The target is a DUF35 domain-containing protein from Actinomycetes.

Target sequence: MLDAVIGGSTYAFGVQLRLTSTAQDGRRTPLLGGAGREAMFQYCPNWGLPHMTPPDQTGARVLAFSKENIHPGDEVRVVIVPPYPQMVGEWTRIVVGDVLPMYEGPRVCGHGRVLWRRGTQLPVPRRDEEMFRAWVLDPSTPAEPD

Starting binder sequence: MKKKPDKVKVIIEKGDSEVIVEADFKKGKFRSSAKAKEDDEDEVGDLFSIANLIKEELIKKGIPEVKFTLD

This is the structural model for those sequences.
């Protein structure tokens, strides 16, 4: 399922995502989310990075959401994974506390605050996938091994 | 040995809406965008996500461009 064009190092980011409310020009309908394996990596938005000039954006797939249906205005936990090895360098600058706009085309439909960053691989190893999913479902669970 | 395209582009047209995602790795232009010609921005957003999934497959297969027209 995950991109296997080129194996290599990437990052996973734990993000507190807030969808923009409909009143503030966000989505009118909810996103379909979930943390199950069948939902994994089905949503592929783009993200703005602090060092990019808007509306420049780059992709990171959502591995999992903490809610099944994410309504405009909701906050959810997500794990995102940049799938393009050529772009990983752009993501190395992203640190805890950064706020990333989430794009669907020209529209900013949410903002994500970075809570953690962890190195991982493409394709994402099963052990990492399970750990990230566990964090999404229970944020007291460590996203990094001790 | 797999070929890696310098530029990858996916175009999806549906009704009056058009979604374009592209990357140009040789020129160092790393962006994806969508264009909408009507007020149904959620539909365009959903198409954008699909186009990104297709783009990843094109990179894997070494295909530089594809266009879909949906009813």
């Amino acid at each position: 399922m995950l991109d296997a064009v080129i194996g290599g190092s990437t990052y996973a980011f734990g993000v507190q995502l807030r969808l923009t409310s409909t009143a503030q020009d966000g989505r009118r309908t909810p996103l379909l989310g979930g943390a199950g394996r069948e939902a994994m990596f089905q949503y592929c938005p783009n993200w703005g990075l602090p060092h990019m000039t808007p509306p420049d954006q780059t992709g990171a797939r959502v591995l999992a959401f903490s809610k099944e249906n994410i309504h405009p205005g909701d906050e959810v936990r997500v794990v995102i994974v940049p799938p393009y090895p050529q772009m990983v360098g752009e993501w190395t600058r992203i640190v805890v506390g950064d706020v990333l706009p989430m794009y669907e085309g020209p529209r900013v439909c949410g903002h994500g605050r970075v809570l953690w960053r962890r190195g991982t691989q493409l394709p994402v190893p099963r052990r990492d996938e399970e750990m990230f999913r566990a964090w999404v479902l229970d944020p007291s669970t460590p996203a990094e091994p001790d | 040995m797999k070929k890696k395209p310098d530029k990858v582009k996916v175009i999806i047209e549906k009704g009056d809406s058009e979604v374009i995602v592209e990357a140009d790795f040789k020129k160092g232009k790393f962006r994806s965008s969508a264009k909408a010609k009507e007020d149904d921005e959620d539909e365009v957003g959903d198409l954008f996500s699909i186009a990104n999934l297709i783009k990843e497959e094109l990179i894997k297969k070494g295909i530089p461009e594809v266009k879909f027209t949906l009813d």

All structures and binding outcomes described here are computed predictions, not measurements.

## Round 1: K55E and K60F

The binder's helix receives K55E and K60F. K55 packs against and hydrogen-bonds to target Y84, while K60 has no steady partner. The predicted verdict is essentially no change from the baseline, the best design so far. E55 keeps only the hydrogen bond, and F60 meets target I6 to no evident benefit.

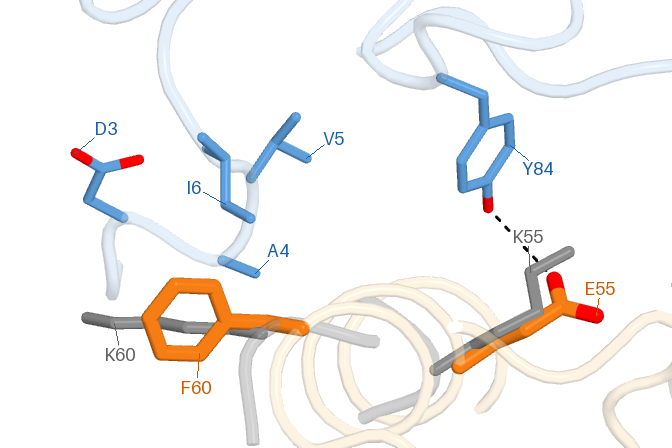
K55E and K60F near target I6 and Y84, with old side chains gray, new ones orange and target residues blue. These views use one predicted model apiece and draw its polar contacts as dashes; the description keeps to bonds found in a majority of the models.

## Round 2: K2H

Consider K2H, at a binder loop residue that grazes target A4. It leaves predicted binding about the same. H2 finds no steady contact, suggesting that this position contributes little.

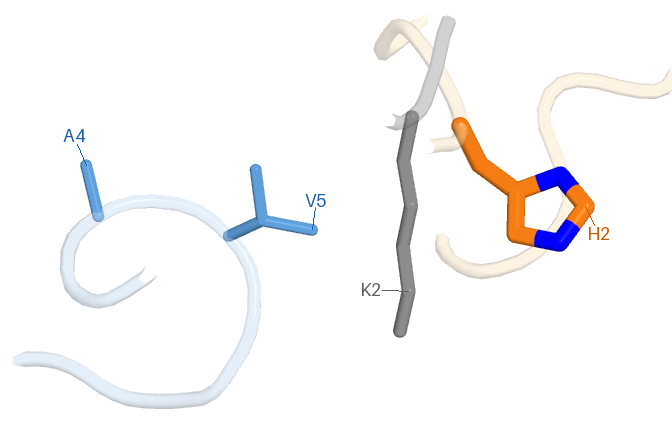
K2H beside target A4 and V5.

## Round 3: E56Q and K60N

E56Q alters a helix residue that packs on target R61, P83 and Y84 and forms a salt bridge with R61; K60N replaces the unpartnered lysine. The target is expected to find this an essentially unchanged partner. Q56 loses the bridge and only brushes those residues, while N60 rests on target V5 and I6. Either the bridge matters little or the new packing compensates.

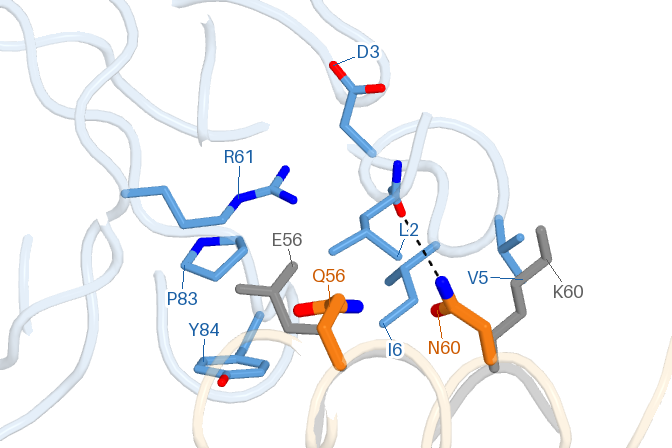
E56Q and K60N near target V5, I6, R61 and Y84.

## Round 4: F30Q

F30, on the binder's third strand, leans on target M87. What F30Q does is leave modelled binding roughly as it was. Q30 merely skims target T58 and M87, so the aromatic contact appears dispensable in this pose.

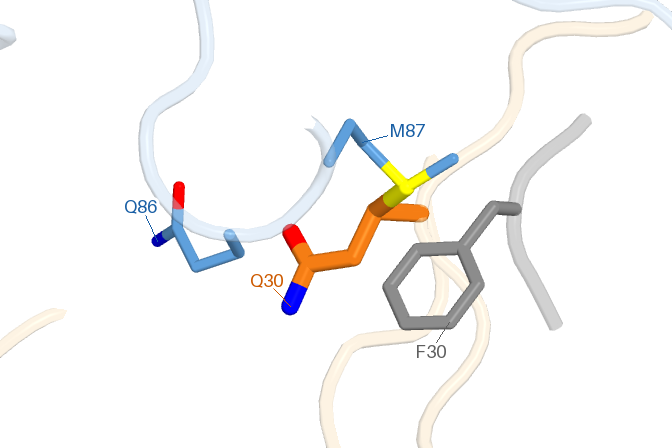
F30Q beside target Q86 and M87.

## Round 5: F30W and G45K

F30W enlarges the ring against target M87, and G45K adds a side chain where the binder's helix passes lightly over target E104. This variant is predicted to bind less strongly than the baseline. Neither new residue can be placed confidently. Crowding at either position is plausible, but contacts cannot explain the loss.

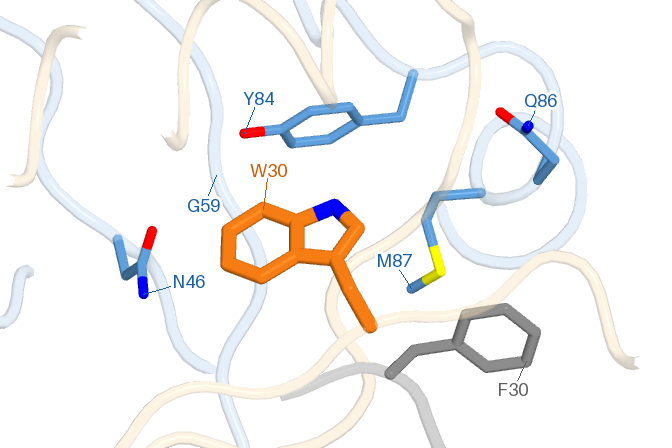
F30W laid onto the baseline's pose, near target N46, Y84 and M87.

## Round 6: F30Y and G45N

F30Y and G45N revisit the same positions, facing target M87 and E104. The computed verdict is severe impairment, again without a reliable pose. Both this variant and the previous one replace G45, hinting that the close approach to the target needs glycine, though the larger rings are also suspects.

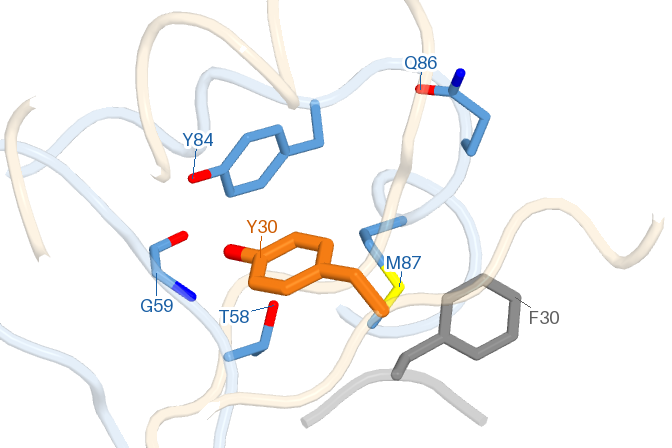
F30Y laid onto the baseline's pose, near target T58, Y84 and M87.

## Round 7: F30Y and K55Y

Now take F30Y with K55Y, changing the binder's contacts with target M87 and Y84. The pair hardly changes predicted binding. Each tyrosine packs on its predecessor's partner, though position 55 loses its hydrogen bond. Since Y30 is tolerated here, G45N becomes the likelier cause of the loss in round 6.

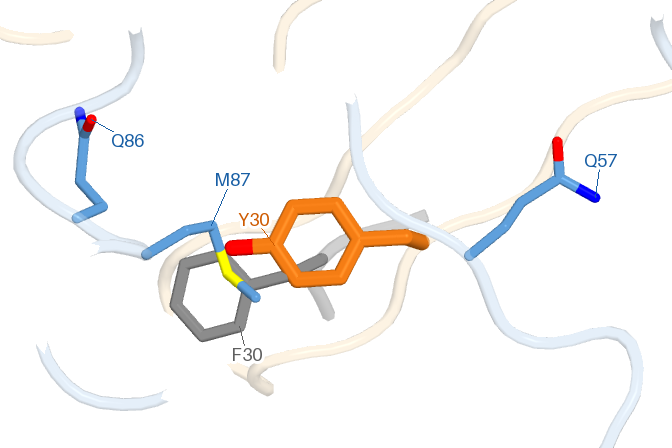
F30Y near target Q57, Q86 and M87.

## Round 8: L53R

L53R puts a charge where the binder's helix packs on target C44. The target is predicted to hold this partner about as tightly as the baseline. R53 still touches C44 and adds packing and a hydrogen bond with target Q42. Arginine's long stem probably stands in for leucine, while the added polar contact may only repay the cost of shedding water.

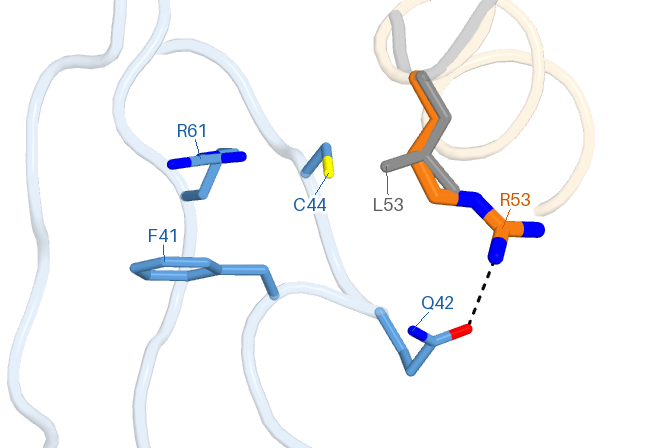
L53R near target Q42 and C44.

## Round 9: V21L and E41L

V21L changes a second-strand residue with no steady target contact. E41L changes a helix residue that holds target R107 through a salt bridge and a backbone hydrogen bond. Together they boost predicted binding, and both enter the baseline.

L41 keeps the backbone bond, so the bridge appears expendable, and L21 grazes target N46. Binder F30 moves from target M87 to M52 and bonds through its backbone to target D56, while binder K4 takes up M87. This reseating may explain the gain, but neither mutation can be credited alone.

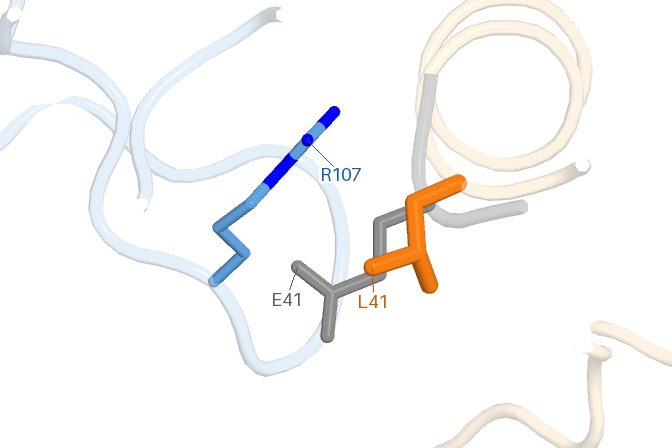
E41L beside target R107.

## Round 10: A34Q

A34, on the binder's third strand, lightly touches target P106. The A34Q variant seems, in the model, to bind less strongly than the baseline. Q34 packs on P106, but binder K4 and F30 lose the contacts they just gained. The longer side chain may lever the strand out of position.

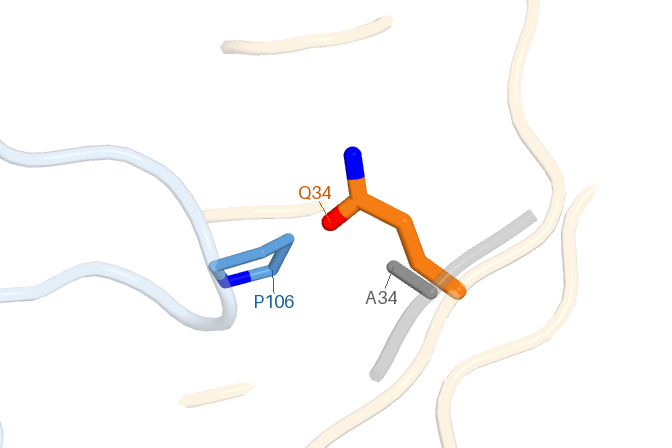
A34Q beside target P106.

## Round 11: K4P and D46E

K4P alters the binder loop resting on target M87, and D46E lengthens a helix residue that now only brushes target R27. The predicted verdict is improvement, and both are carried forward. P4 still packs on M87, and E46 has no steady partner, so contacts offer little explanation. Proline may stiffen the loop, or glutamate may suit the helix better than aspartate.

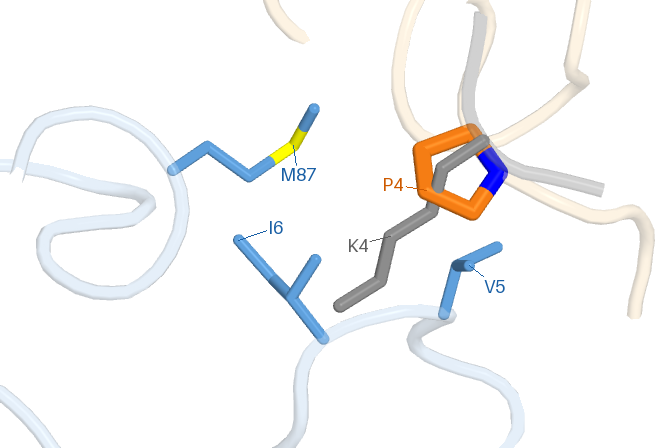
K4P near target V5, I6 and M87.

## Round 12: S32P

Consider S32P, at a third-strand serine that packs against and hydrogen-bonds to target Q57. It hurts predicted binding. P32 touches target Q57 and G105 but loses the hydrogen bond, and binder F30's backbone bond to target D56 disappears too. Proline lacks both a hydroxyl and a backbone NH, and probably distorts the strand.

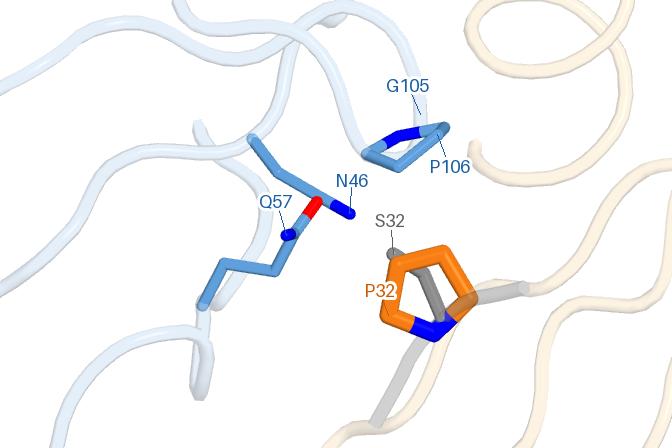
S32P near target Q57, G105 and P106.

## Round 13: R31Y and S49L

R31Y replaces a strand residue that now only grazes target D56. S49L replaces a helix serine that nestles against target C44 and hydrogen-bonds to its backbone. The target is expected to find this a far looser partner.

Y31 has no steady contact, L49 lies against target Y43 and E104, and the binder shifts, losing packing on target M52 and M87. A bulky side chain unable to bond to C44 is the likelier cause, although the mutations are not tested separately.

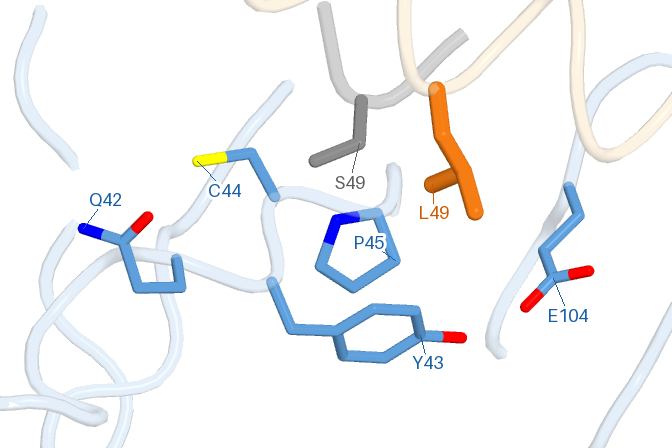
S49L near target Y43, C44 and E104.

## Round 14: D42E

D42E lengthens a well-connected residue in the binder's helix. D42 packs on target R27 and R28, hydrogen-bonds to the R28 and T29 backbone and to T29's side chain, and forms a salt bridge with R107. The mutation sharply reduces predicted binding.

E42 keeps the contacts with the R27–T29 loop but loses the bridge, and binder L41's backbone bond to R107 also goes. With the charge unchanged, length is the probable cause: aspartate seems to fit the loop and R107 at once.

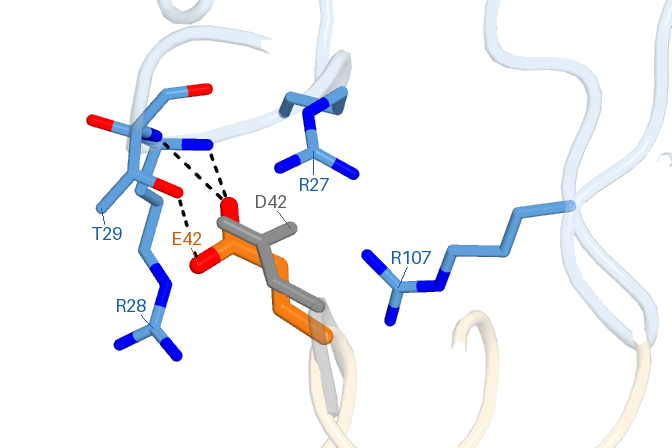
D42E among target R27, R28, T29 and R107.

## Round 15: K55I

In the baseline, binder K55 packs on target Y84 without its original hydrogen bond. The K55I variant is predicted to bind more strongly, and becomes the baseline.

I55 still packs on Y84, but the pose shifts. Binder K29 gains a salt bridge with target D56 and binder F25 meets target Q86, while P4 leaves target M87 and F30 leaves M52. A compact, nonpolar side chain may suit the ring of Y84 best, since glutamate and tyrosine brought no gain, though those came with other mutations in an earlier baseline.

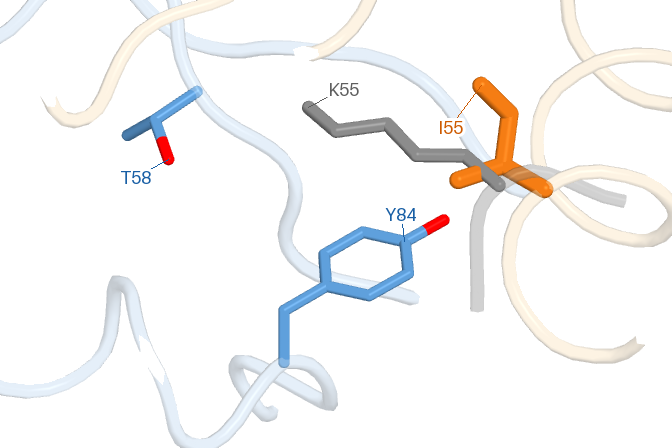
K55I near target T58 and Y84.

## Round 16: D42G and F48Y

D42G removes the binder side chain linking target R27–T29 with R107, and F48Y adds a hydroxyl to the helix ring lying across target E104, G105 and P106. The computed verdict is impairment. Y48 keeps the same partners, but G42 has none, and binder L41 again loses its backbone bond to R107. A new salt bridge from binder E46 to target R27 does not make up the difference. Together with round 14, this points to the missing aspartate.

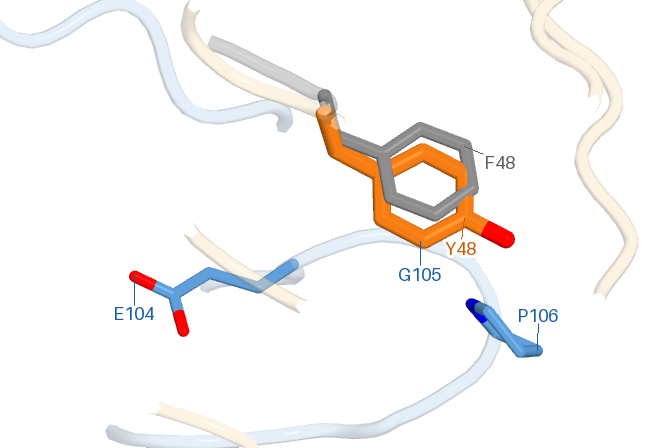
F48Y against target E104, G105 and P106.

## Round 17: I59V

Take I59V, which shortens a binder helix residue packed on target Y84. It makes little difference to predicted binding, and the baseline stands. V59 only skims target Y84 and Q86, and binder N52 loses its bond to Y84, but binder E56 gains contact with that tyrosine, perhaps compensating.

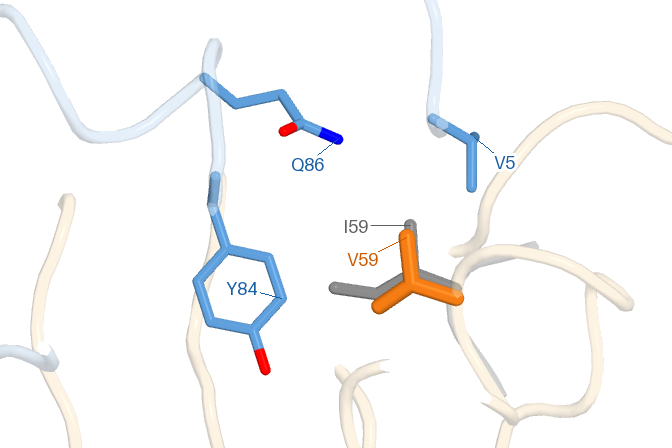
I59V near target V5, Y84 and Q86.

## What the target favors

The best design carries K4P, V21L, E41L, D46E and K55I. It is predicted to bind far better than the starting binder, with a confidently modelled interface.

Final binder sequence: MKKPPDKVKVIIEKGDSEVILEADFKKGKFRSSAKAKEDDLDEVGELFSIANLIIEELIKKGIPEVKFTLD

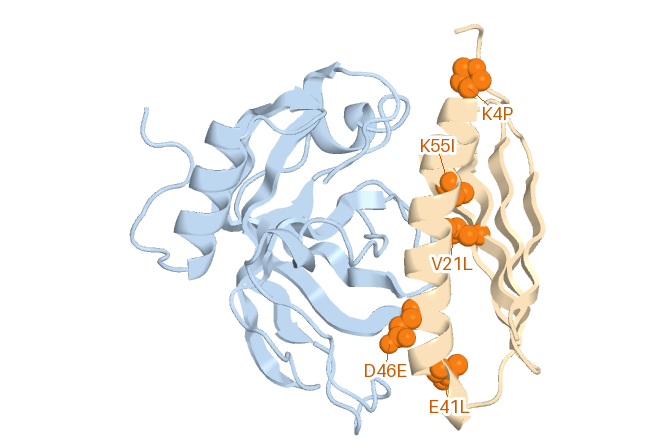
The final complex, with the target pale blue, the binder pale orange and mutated side chains as orange spheres.

The predictions favor a binder helix anchored by aspartate at 42, joining the target's R27–T29 loop to R107. Leucine serves at 41, where the backbone makes the bond. Further along, they favor glycine at 45, an aromatic ring at 48 over target E104–P106, and a small hydrogen-bonding residue at 49 against target C44. Binder N52, never mutated, bonds to target C44, N46 and Y84, and isoleucine at 55 suits the ring of Y84.

On the binder's third strand, K29 pairs with target D56, and F30 packs among target N46, Q57, T58, Y84 and M87. Serine at 32 and alanine at 34 are preferred beside target G105 and P106. Binder positions 2, 53, 56, 59 and 60 appear more forgiving.

The predictions argue against lengthening or removing the side chain of D42, placing proline at 32, or adding bulk at 34 and probably at 45 and 49. Extra contacts alone promise little here; keeping the closely fitted positions undisturbed appears to matter more.